Mutations in a nanobody modelled against an Umbelopsis A/B barrel protein

The starting design was a 126-residue nanobody that sat against helices and strands of a stress-response A/B barrel domain-containing protein from Umbelopsis, mainly through its CDR3 loop. All structures and binding effects described here were computed, and none was measured experimentally.

Target sequence: MTVVHVVLVKFKAEVGEAMKQELCNKVVSLKDVIPGIIKASAGKNFSDRSKGFEWGWVFEHTSKKDLDDYAVHPAHQEFVKLLGNYRTDILAFDYEI

Starting binder sequence: QVQLQESGGGLVQAGGSLRLSCAASGGTFPPYVMAWFRQAPGKAREFAAGINLRDGSTDYEDSVKGRFTISRDNAKNTMYLQMNSLKPEDTAVYYCAASDMEDVTGLRQPYRYLYWGKGTQVTVSS

This is the structural model for those sequences.
Amino acid sequence: MTVVHVVLVKFKAEVGEAMKQELCNKVVSLKDVIPGIIKASAGKNFSDRSKGFEWGWVFEHTSKKDLDDYAVHPAHQEFVKLLGNYRTDILAFDYEI
Amino acid sequence: QVQLQESGGGLVQAGGSLRLSCAASGGTFPPYVMAWFRQAPGKAREFAAGINLRDGSTDYEDSVKGRFTISRDNAKNTMYLQMNSLKPEDTAVYYCAASDMEDVTGLRQPYRYLYWGKGTQVTVSS
């Protein structure tokens, strides 16, 4: 079953929009190096119902196993470490389709 | 930037003991959860033991229950895995994992962990 992996983030007050966009471009680029990603998109929140979450991304993985493999992949680990310098909070929401 | 550093691996005879340590630094520590995963050659990375740092609750994979004990020292920002009665089947690279995500209800799935150490080798000889 396909897995949808949704991530929302809040950023530190000093982080500019260019850096937020760069981080989103980097996370989407993981689909080019990590197996089992069907689709990836990222973007800025435009609504006021998101409890302060500013940006997010959605990945579709071919299976729960591929989501687990994504989590431990070195390229993903490097991205998470980089993101950690800029974010204050992160929320993940995962479901099957 | 969050960093996890494992230590304490090595070669030990079957029936012996080892104590693994994972020192955490940087980032938004302390995390809400930490765990040990292990990966034997040619196998997937598998959950071994985990701890919820908010309430102290623990979870263990069935094959290590009664032999492994996960614990923490909050003053040193360090998590430990005491491994007793070691078997050749316990031979693996052991990885420390951590997450600061607030909504963590399970400990076993790799996707729940944001940060991973580089791993420490444990080899159990017969």
């Amino acid at each position: 079953m396909t897995v949808v992996h949704v991530v929302l983030v809040k950023f530190k007050a000093e982080v500019g929009e260019a850096m937020k966009q760069e981080l989103c471009n980097k996370v989407v680029s993981l689909k080019d190096v990590i197996p089992g990603i069907i689709k990836a998109s990222a973007g800025k929140n435009f609504s006021d119902r998101s409890k302060g979450f500013e940006w997010g991304w959605v990945f579709e993985h071919t299976s729960k196993k591929d989501l687990d493999d994504y989590a431990v992949h070195p390229a993903h680990q490097e991205f998470v470490k980089l993101l950690g310098n800029y974010r204050t909070d992160i929320l993940a929401f995962d479901y099957e389709i | 930037q969050v960093q996890l550093q494992e230590s304490g691996g090595g070669l030990v005879q079957a029936g012996g003991s080892l104590r693994l340590s994972c020192a955490a630094s940087g980032g938004t520590f302390p995390p809400y959860v930490m765990a040990w995963f292990r990966q034997a050659p040619g196998k997937a990375r598998e959950f071994a033991a985990g701890i919820n740092l908010r309430d102290g609750s623990t979870d263990y994979e069935d094959s290590v229950k009664g032999r492994f004990t996960i614990s923490r020292d909050n003053a040193k920002n360090t998590m430990y895995l005491q491994m007793n009665s070691l078997k050749p089947e316990d031979t693996a690279v052991y990885y420390c994992a951590a997450s600061d995500m607030e909504d963590v209800t399970g400990l076993r799935q790799p996707y729940r962990y944001l940060y991973w150490g580089k791993g420490t080798q444990v080899t159990v000889s017969s």

Residues are numbered sequentially along each chain, without an antibody numbering scheme. In the binder's CDR3, D100 formed a salt bridge with target R87, and M101 lay against target strand residues I90 and A92. Binder P110 and Y111 met target helix residues D68 and L67, while L114 and Y115 covered target V80, with Y115 also hydrogen-bonding to R87. From the framework, Q1 reached target K81, R45 touched V72, and W116 rested on V72 and Q77. Each mutant was built from and compared with the best design so far, called the working design.

The first mutant combined D100Q, P110K and L114W, at binder residues that had contacted target R87, D68 and V80, respectively. The predicted verdict was a large loss. No reliable bound arrangement emerged, so new contacts could not be assigned. The mutations removed a charge, freed a constrained backbone and enlarged a hydrophobic side chain all at once, and their effects could not be separated.

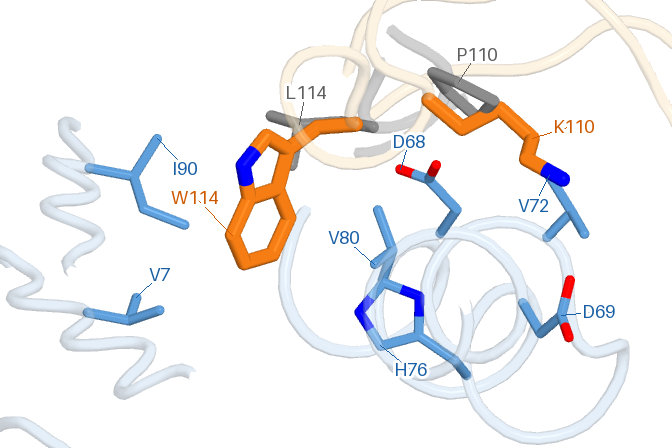
L114W and P110K are shown near target D68, V72, V80 and I90, with old side chains in gray, new ones in orange and target residues in blue. The close-ups each come from a single predicted structure, whose polar contacts are dashed; some don't hold up in repeat predictions, and the text doesn't count them.

L114I was then made alone, changing only the branching of the side chain that lay on target V80. Predicted binding was far worse than that of the working design. The mutant could not be placed on the target with confidence. Isoleucine matches leucine in size but branches closer to the backbone, which suggested that shape mattered here as well as hydrophobicity.

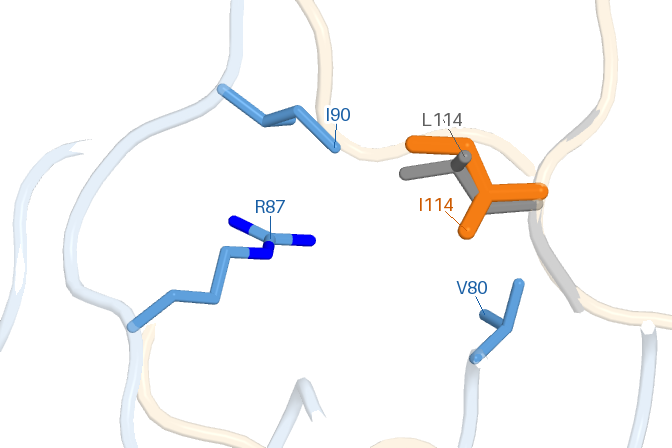
L114I is shown with target V80, R87 and I90.

Y111R replaced the CDR3 tyrosine that lay against target L67 and hydrogen-bonded through its backbone to D68. It probably made no real difference to predicted affinity, and it was not retained. The arginine kept the L67 contact and formed a salt bridge with D68, but the backbone bond was not seen and binder M101 lost touch with target A92. These changes may have offset one another.

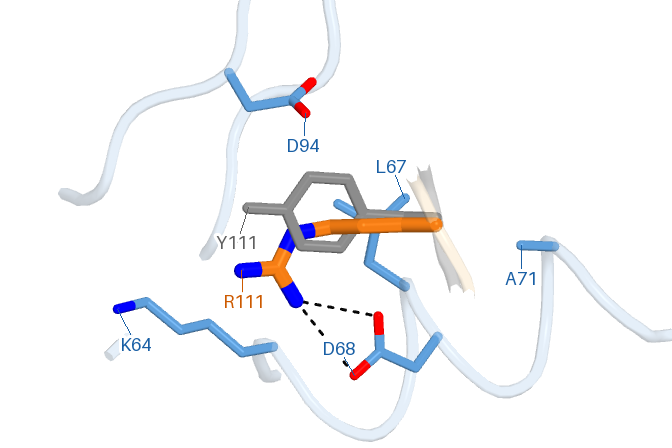
Y111R is shown with target K64, L67, D68, A71 and D94.

Q109P altered a CDR3 residue that only grazed target D68. The computed result was a gain, and this mutant became the working design. The proline also barely reached D68, so contacts did not explain the improvement. Proline restricts the backbone, and a second one beside binder P110 may have helped hold the loop in its bound shape.

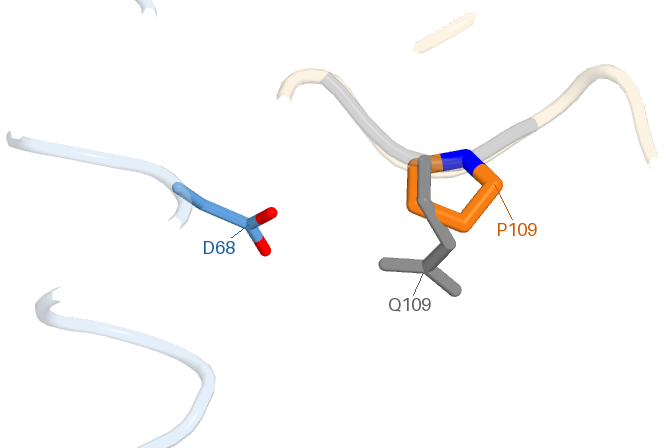
Q109P is shown with target D68.

The next mutant carried M101V, Y111H and Y115R. In the working design, M101 spanned target I90, L91 and A92, Y111 met L67 and D68, and Y115 contacted V80 and R87. The mutant was expected to bind far less well. H111 kept the tyrosine's contacts and added a hydrogen bond to D68, but V101 reached only I90. R115 left V80 and R87 to hydrogen-bond with target Q77, as the backbone of binder L114 now also did. The new polar contacts apparently did not make up for the lost packing, although no single mutation could be blamed.

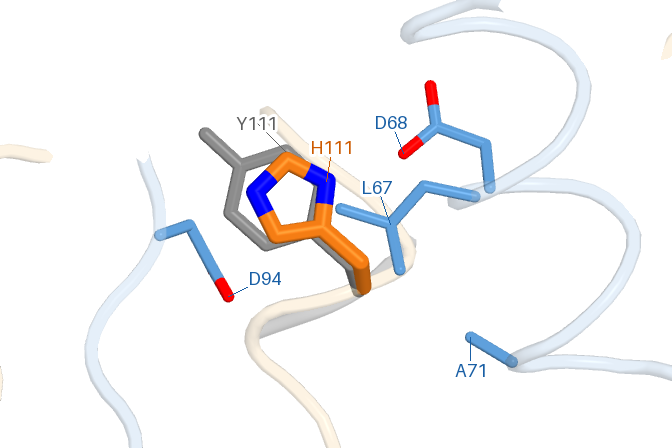
Y111H is shown with target L67, D68, A71 and D94.

Y115W enlarged the aromatic residue that covered target V80 and hydrogen-bonded to R87. The models pointed to a probable loss of affinity. Tryptophan made only marginal contact with either residue. It lacks the tyrosine hydroxyl, and its larger ring system seemed to fit this surface less well.

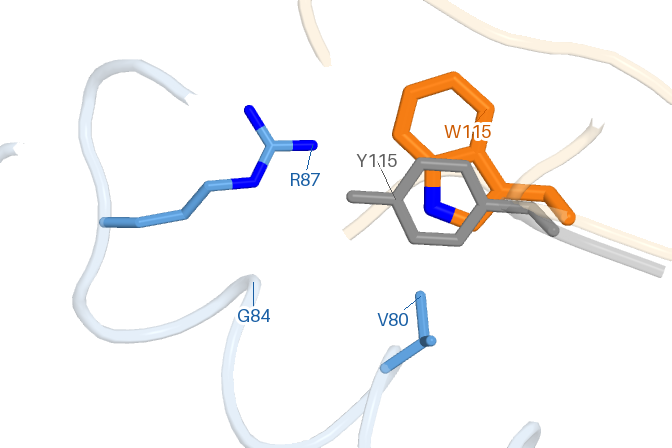
Y115W is shown with target V80, G84 and R87.

D103G and G106D, at CDR3 positions with no persistent target contact, were combined with Y111R at the position facing target L67 and D68. The predicted effect was neutral, and the working design stood. G103 and D106 made no lasting contacts, while R111 lay against L67 and paired with D68. As before, the salt bridge appeared in place of the backbone hydrogen bond and brought no evident advantage.

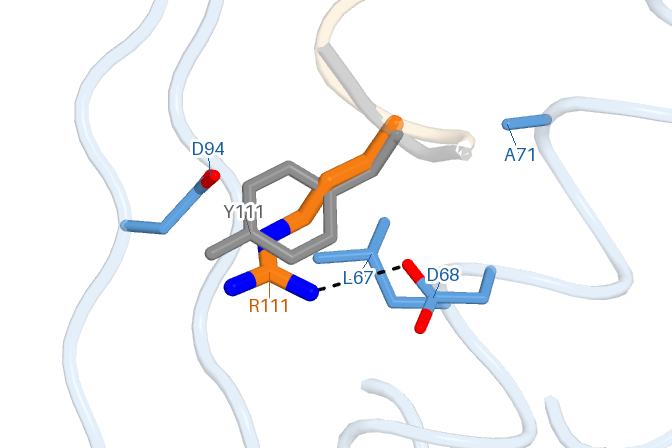
Y111R in this combination is shown with target L67, D68, A71 and D94.

D100Q was tested alone, replacing the aspartate that paired with target R87. Modelled binding fell far below that of the working design. No dependable complex was obtained. Glutamine can form hydrogen bonds but has no negative charge to offer arginine, so the salt bridge was probably an anchor. This mutation might alone have accounted for the first mutant's result.

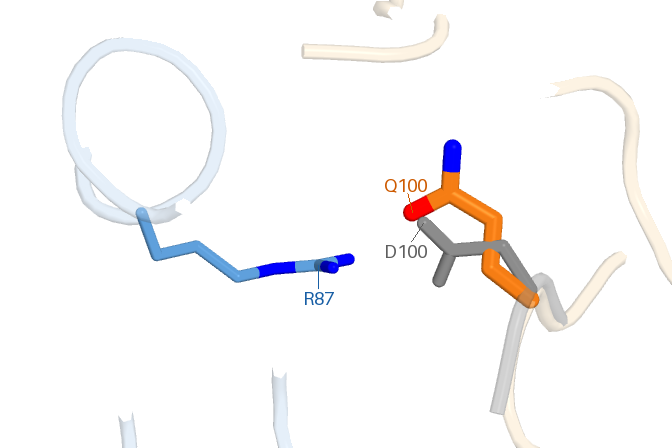
D100Q is shown with target R87, with the mutant laid onto the earlier design's pose.

Y111R was next made singly in the design containing P109, where the tyrosine still contacted target L67 and D68. Predicted affinity was probably unchanged, and the mutation was not kept. This time the arginine held the L67 contact, the backbone hydrogen bond and the D68 salt bridge together. The extra interaction may have been worth little because both charges had to give up favorable contact with water.

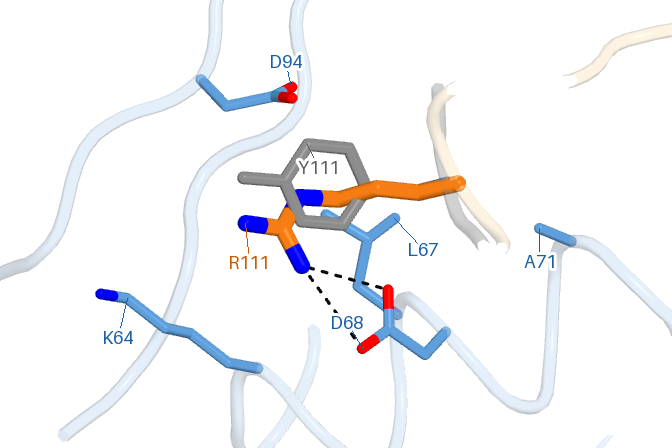
Y111R as a single mutation is shown with target K64, L67, D68, A71 and D94.

Another mutant combined Y32K in CDR1 with D103G and Y111R in CDR3. Of the original residues, only Y111 had steady target contacts, with L67 and D68. The prediction was a gain, and all three mutations entered the working design. R111 kept those contacts and added the salt bridge, while K32 and G103 had no steady partners. Elsewhere in CDR1, binder F29 now rested on target T88. Since Y111R had been neutral alone, an indirect adjustment of the loops was plausible, but neither Y32K nor D103G was isolated.

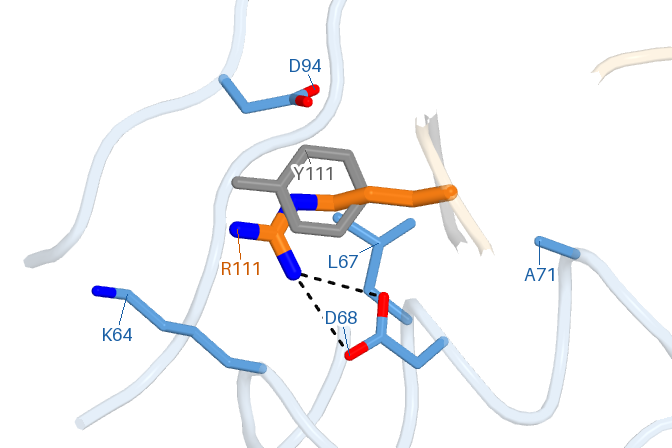
Y111R in this mutant is shown with target K64, L67, D68, A71 and D94.

V33A in CDR1 was combined with T105S and Y113F in CDR3, trimming residues that had no sustained contact with the target. Computed binding was weaker than that of the working design. The replacements made no steady contacts either, and binder R111 gained some packing against target D68. The interface contacts did not account for the decline.

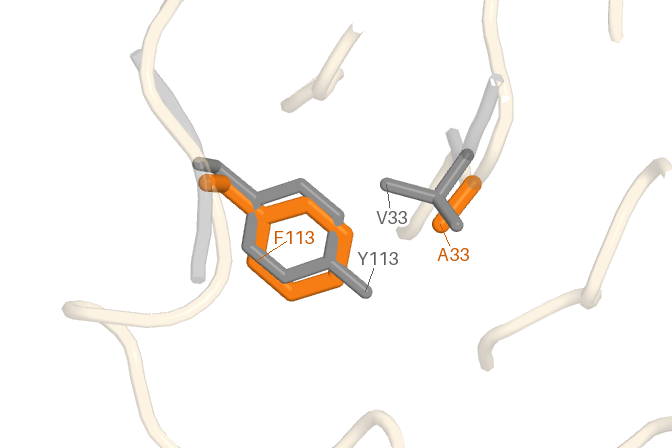
V33A and Y113F are shown, with no target residue close enough to be drawn.

D100N replaced the binder's salt-bridge partner for target R87 with an amide of nearly the same shape. The likely effect was a large drop in predicted affinity. The mutant had no well-defined position on the target. Together with D100Q, this indicated that the negative charge was needed, since preserving the side chain's length did not help.

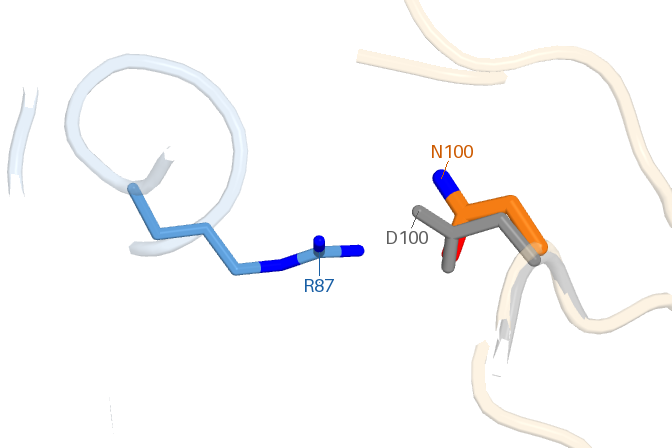
D100N is shown with target R87, with the mutant laid onto the earlier design's pose.

T28F, M101F and Y115M were introduced together. Binder T28, in CDR1, had brushed target K12 and G84, M101 had covered I90 through A92, and Y115 had lain on V80 and K81 while bonding to R87. The computed verdict was a large loss. F28 had no steady contact, F101 only grazed I90, and M115 scarcely reached V80 and K81 and made no bond to R87. Hydrophobic character alone seemed insufficient to preserve the packing, though the individual contributions were unresolved.

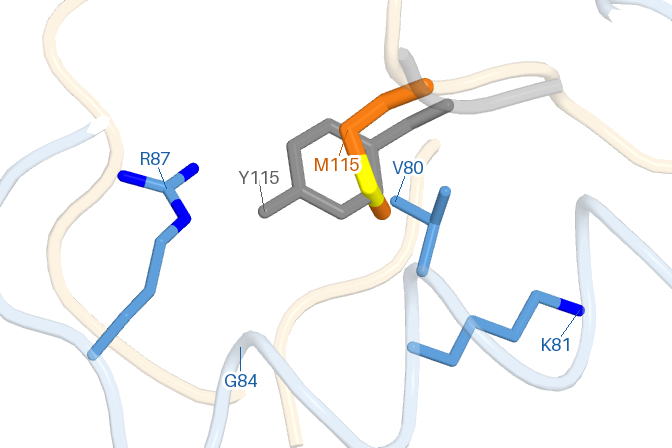
Y115M is shown with target V80, K81, G84 and R87.

V33A was then made alone, shortening a CDR1 residue with no steady target contact. Predicted binding was worse than that of the working design. A33 also stayed off the target, and binder F29 lost its contact with target T88. That contact had not been lost in the earlier mutant containing V33A, so it was at most a partial explanation. The valine may have supported the binding loops from within the nanobody.

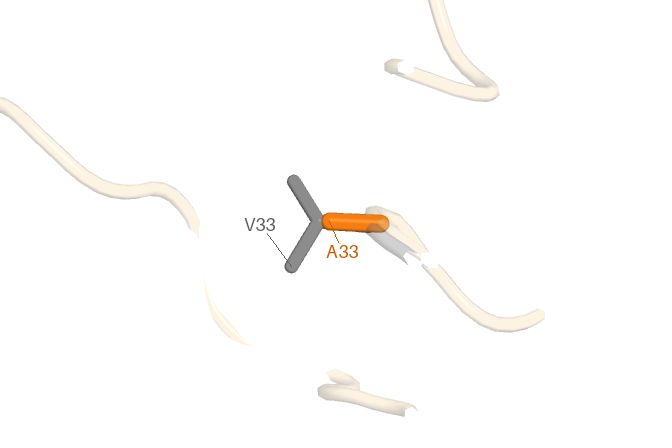
V33A is shown, with no target residue close enough to be drawn.

D100E, M101V and Y115L changed the binder residues that met target R87, the I90 to A92 strand, and V80, K81 and R87, respectively. Affinity was probably much lower in the models. E100 preserved the salt bridge, but V101 and L115 had no stable contacts, and binder F29 left target T88. Binder R111 and L114 gained packing on D68 and I90, respectively. Keeping the charge was not enough in this combination, probably because so much packing disappeared, although the longer glutamate may also have contributed.

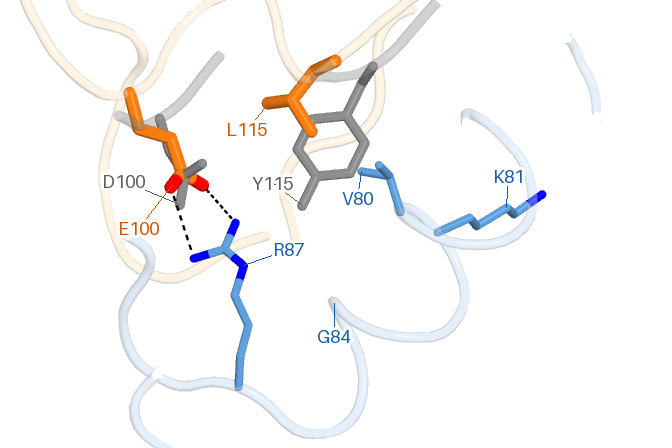
Y115L and D100E are shown with target V80, K81, G84 and R87.

R112S replaced a CDR3 arginine that had no persistent contact with the target. The predicted result was a gain, and the mutation was carried into the working design. The serine likewise had no steady target partner, so contacts offered no explanation. Removing a long, charged side chain next to binder R111 may have eased crowding or repulsion within the loop.

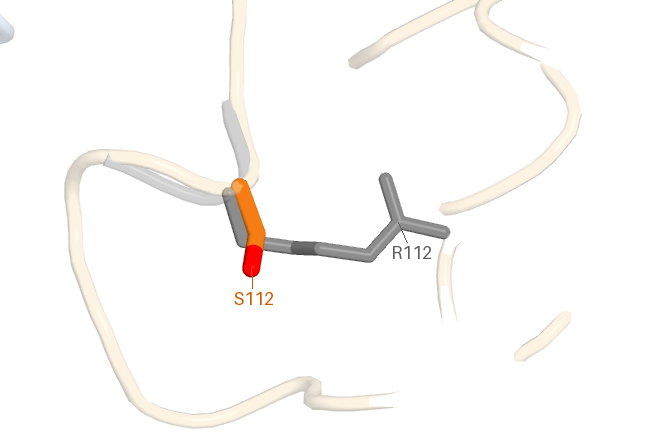
R112S is shown, with no target residue close enough to be drawn.

L114Y put an aromatic ring in place of the leucine that now lay on both target V80 and I90. Binding was predicted to be far worse than that of the working design. The tyrosine still touched both residues, but binder M101 lost target A92, Y115 lost K81, and R111 came close to the like charge of target K64. The bulkier side chain may have displaced the rest of CDR3. With L114I, this supported a close fit to leucine's shape.

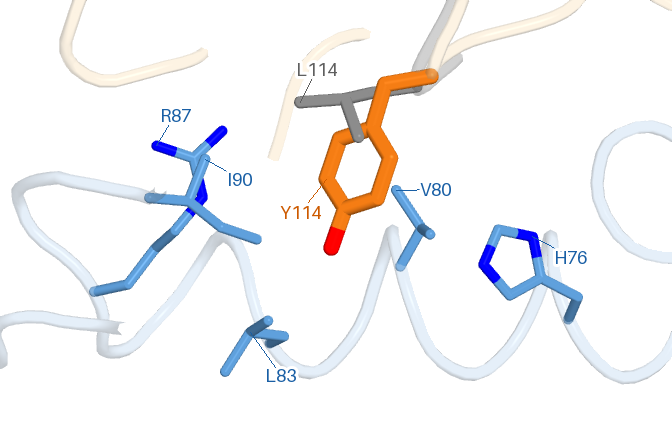
L114Y is shown with target H76, V80, L83, R87 and I90.

The best design overall carried Y32K, D103G, Q109P, Y111R and R112S. It had a confidently modelled interface and was predicted to bind far better than the starting design.

Final binder sequence: QVQLQESGGGLVQAGGSLRLSCAASGGTFPPKVMAWFRQAPGKAREFAAGINLRDGSTDYEDSVKGRFTISRDNAKNTMYLQMNSLKPEDTAVYYCAASDMEGVTGLRPPRSYLYWGKGTQVTVSS

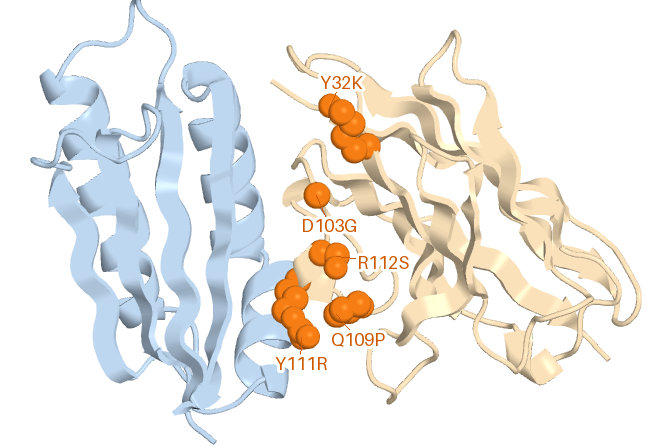
The whole final complex is shown with the target in pale blue, the binder in pale orange and the side chains that differ from the start as orange spheres.

For this target, the predictions favored a negative charge at binder position 100 to pair with target R87, and leucine at 114 against V80 and I90. They favored tyrosine at 115, to cover V80 and K81 while hydrogen-bonding to R87, and methionine at 101 along I90 to A92, although methionine was replaced only in combinations. Position 111, facing L67 and D68, accepted tyrosine or arginine about equally. Binder Q1, F29, R45, P110 and W116 completed the interface. The predicted gains came with mutations at its margins or outside it, including proline at 109 and serine at 112. The predictions argued against neutral amides at 100, altered branching or aromatic bulk at 114, giving up the tyrosine at 115, and shortening V33, even though that residue had no steady contact with the target.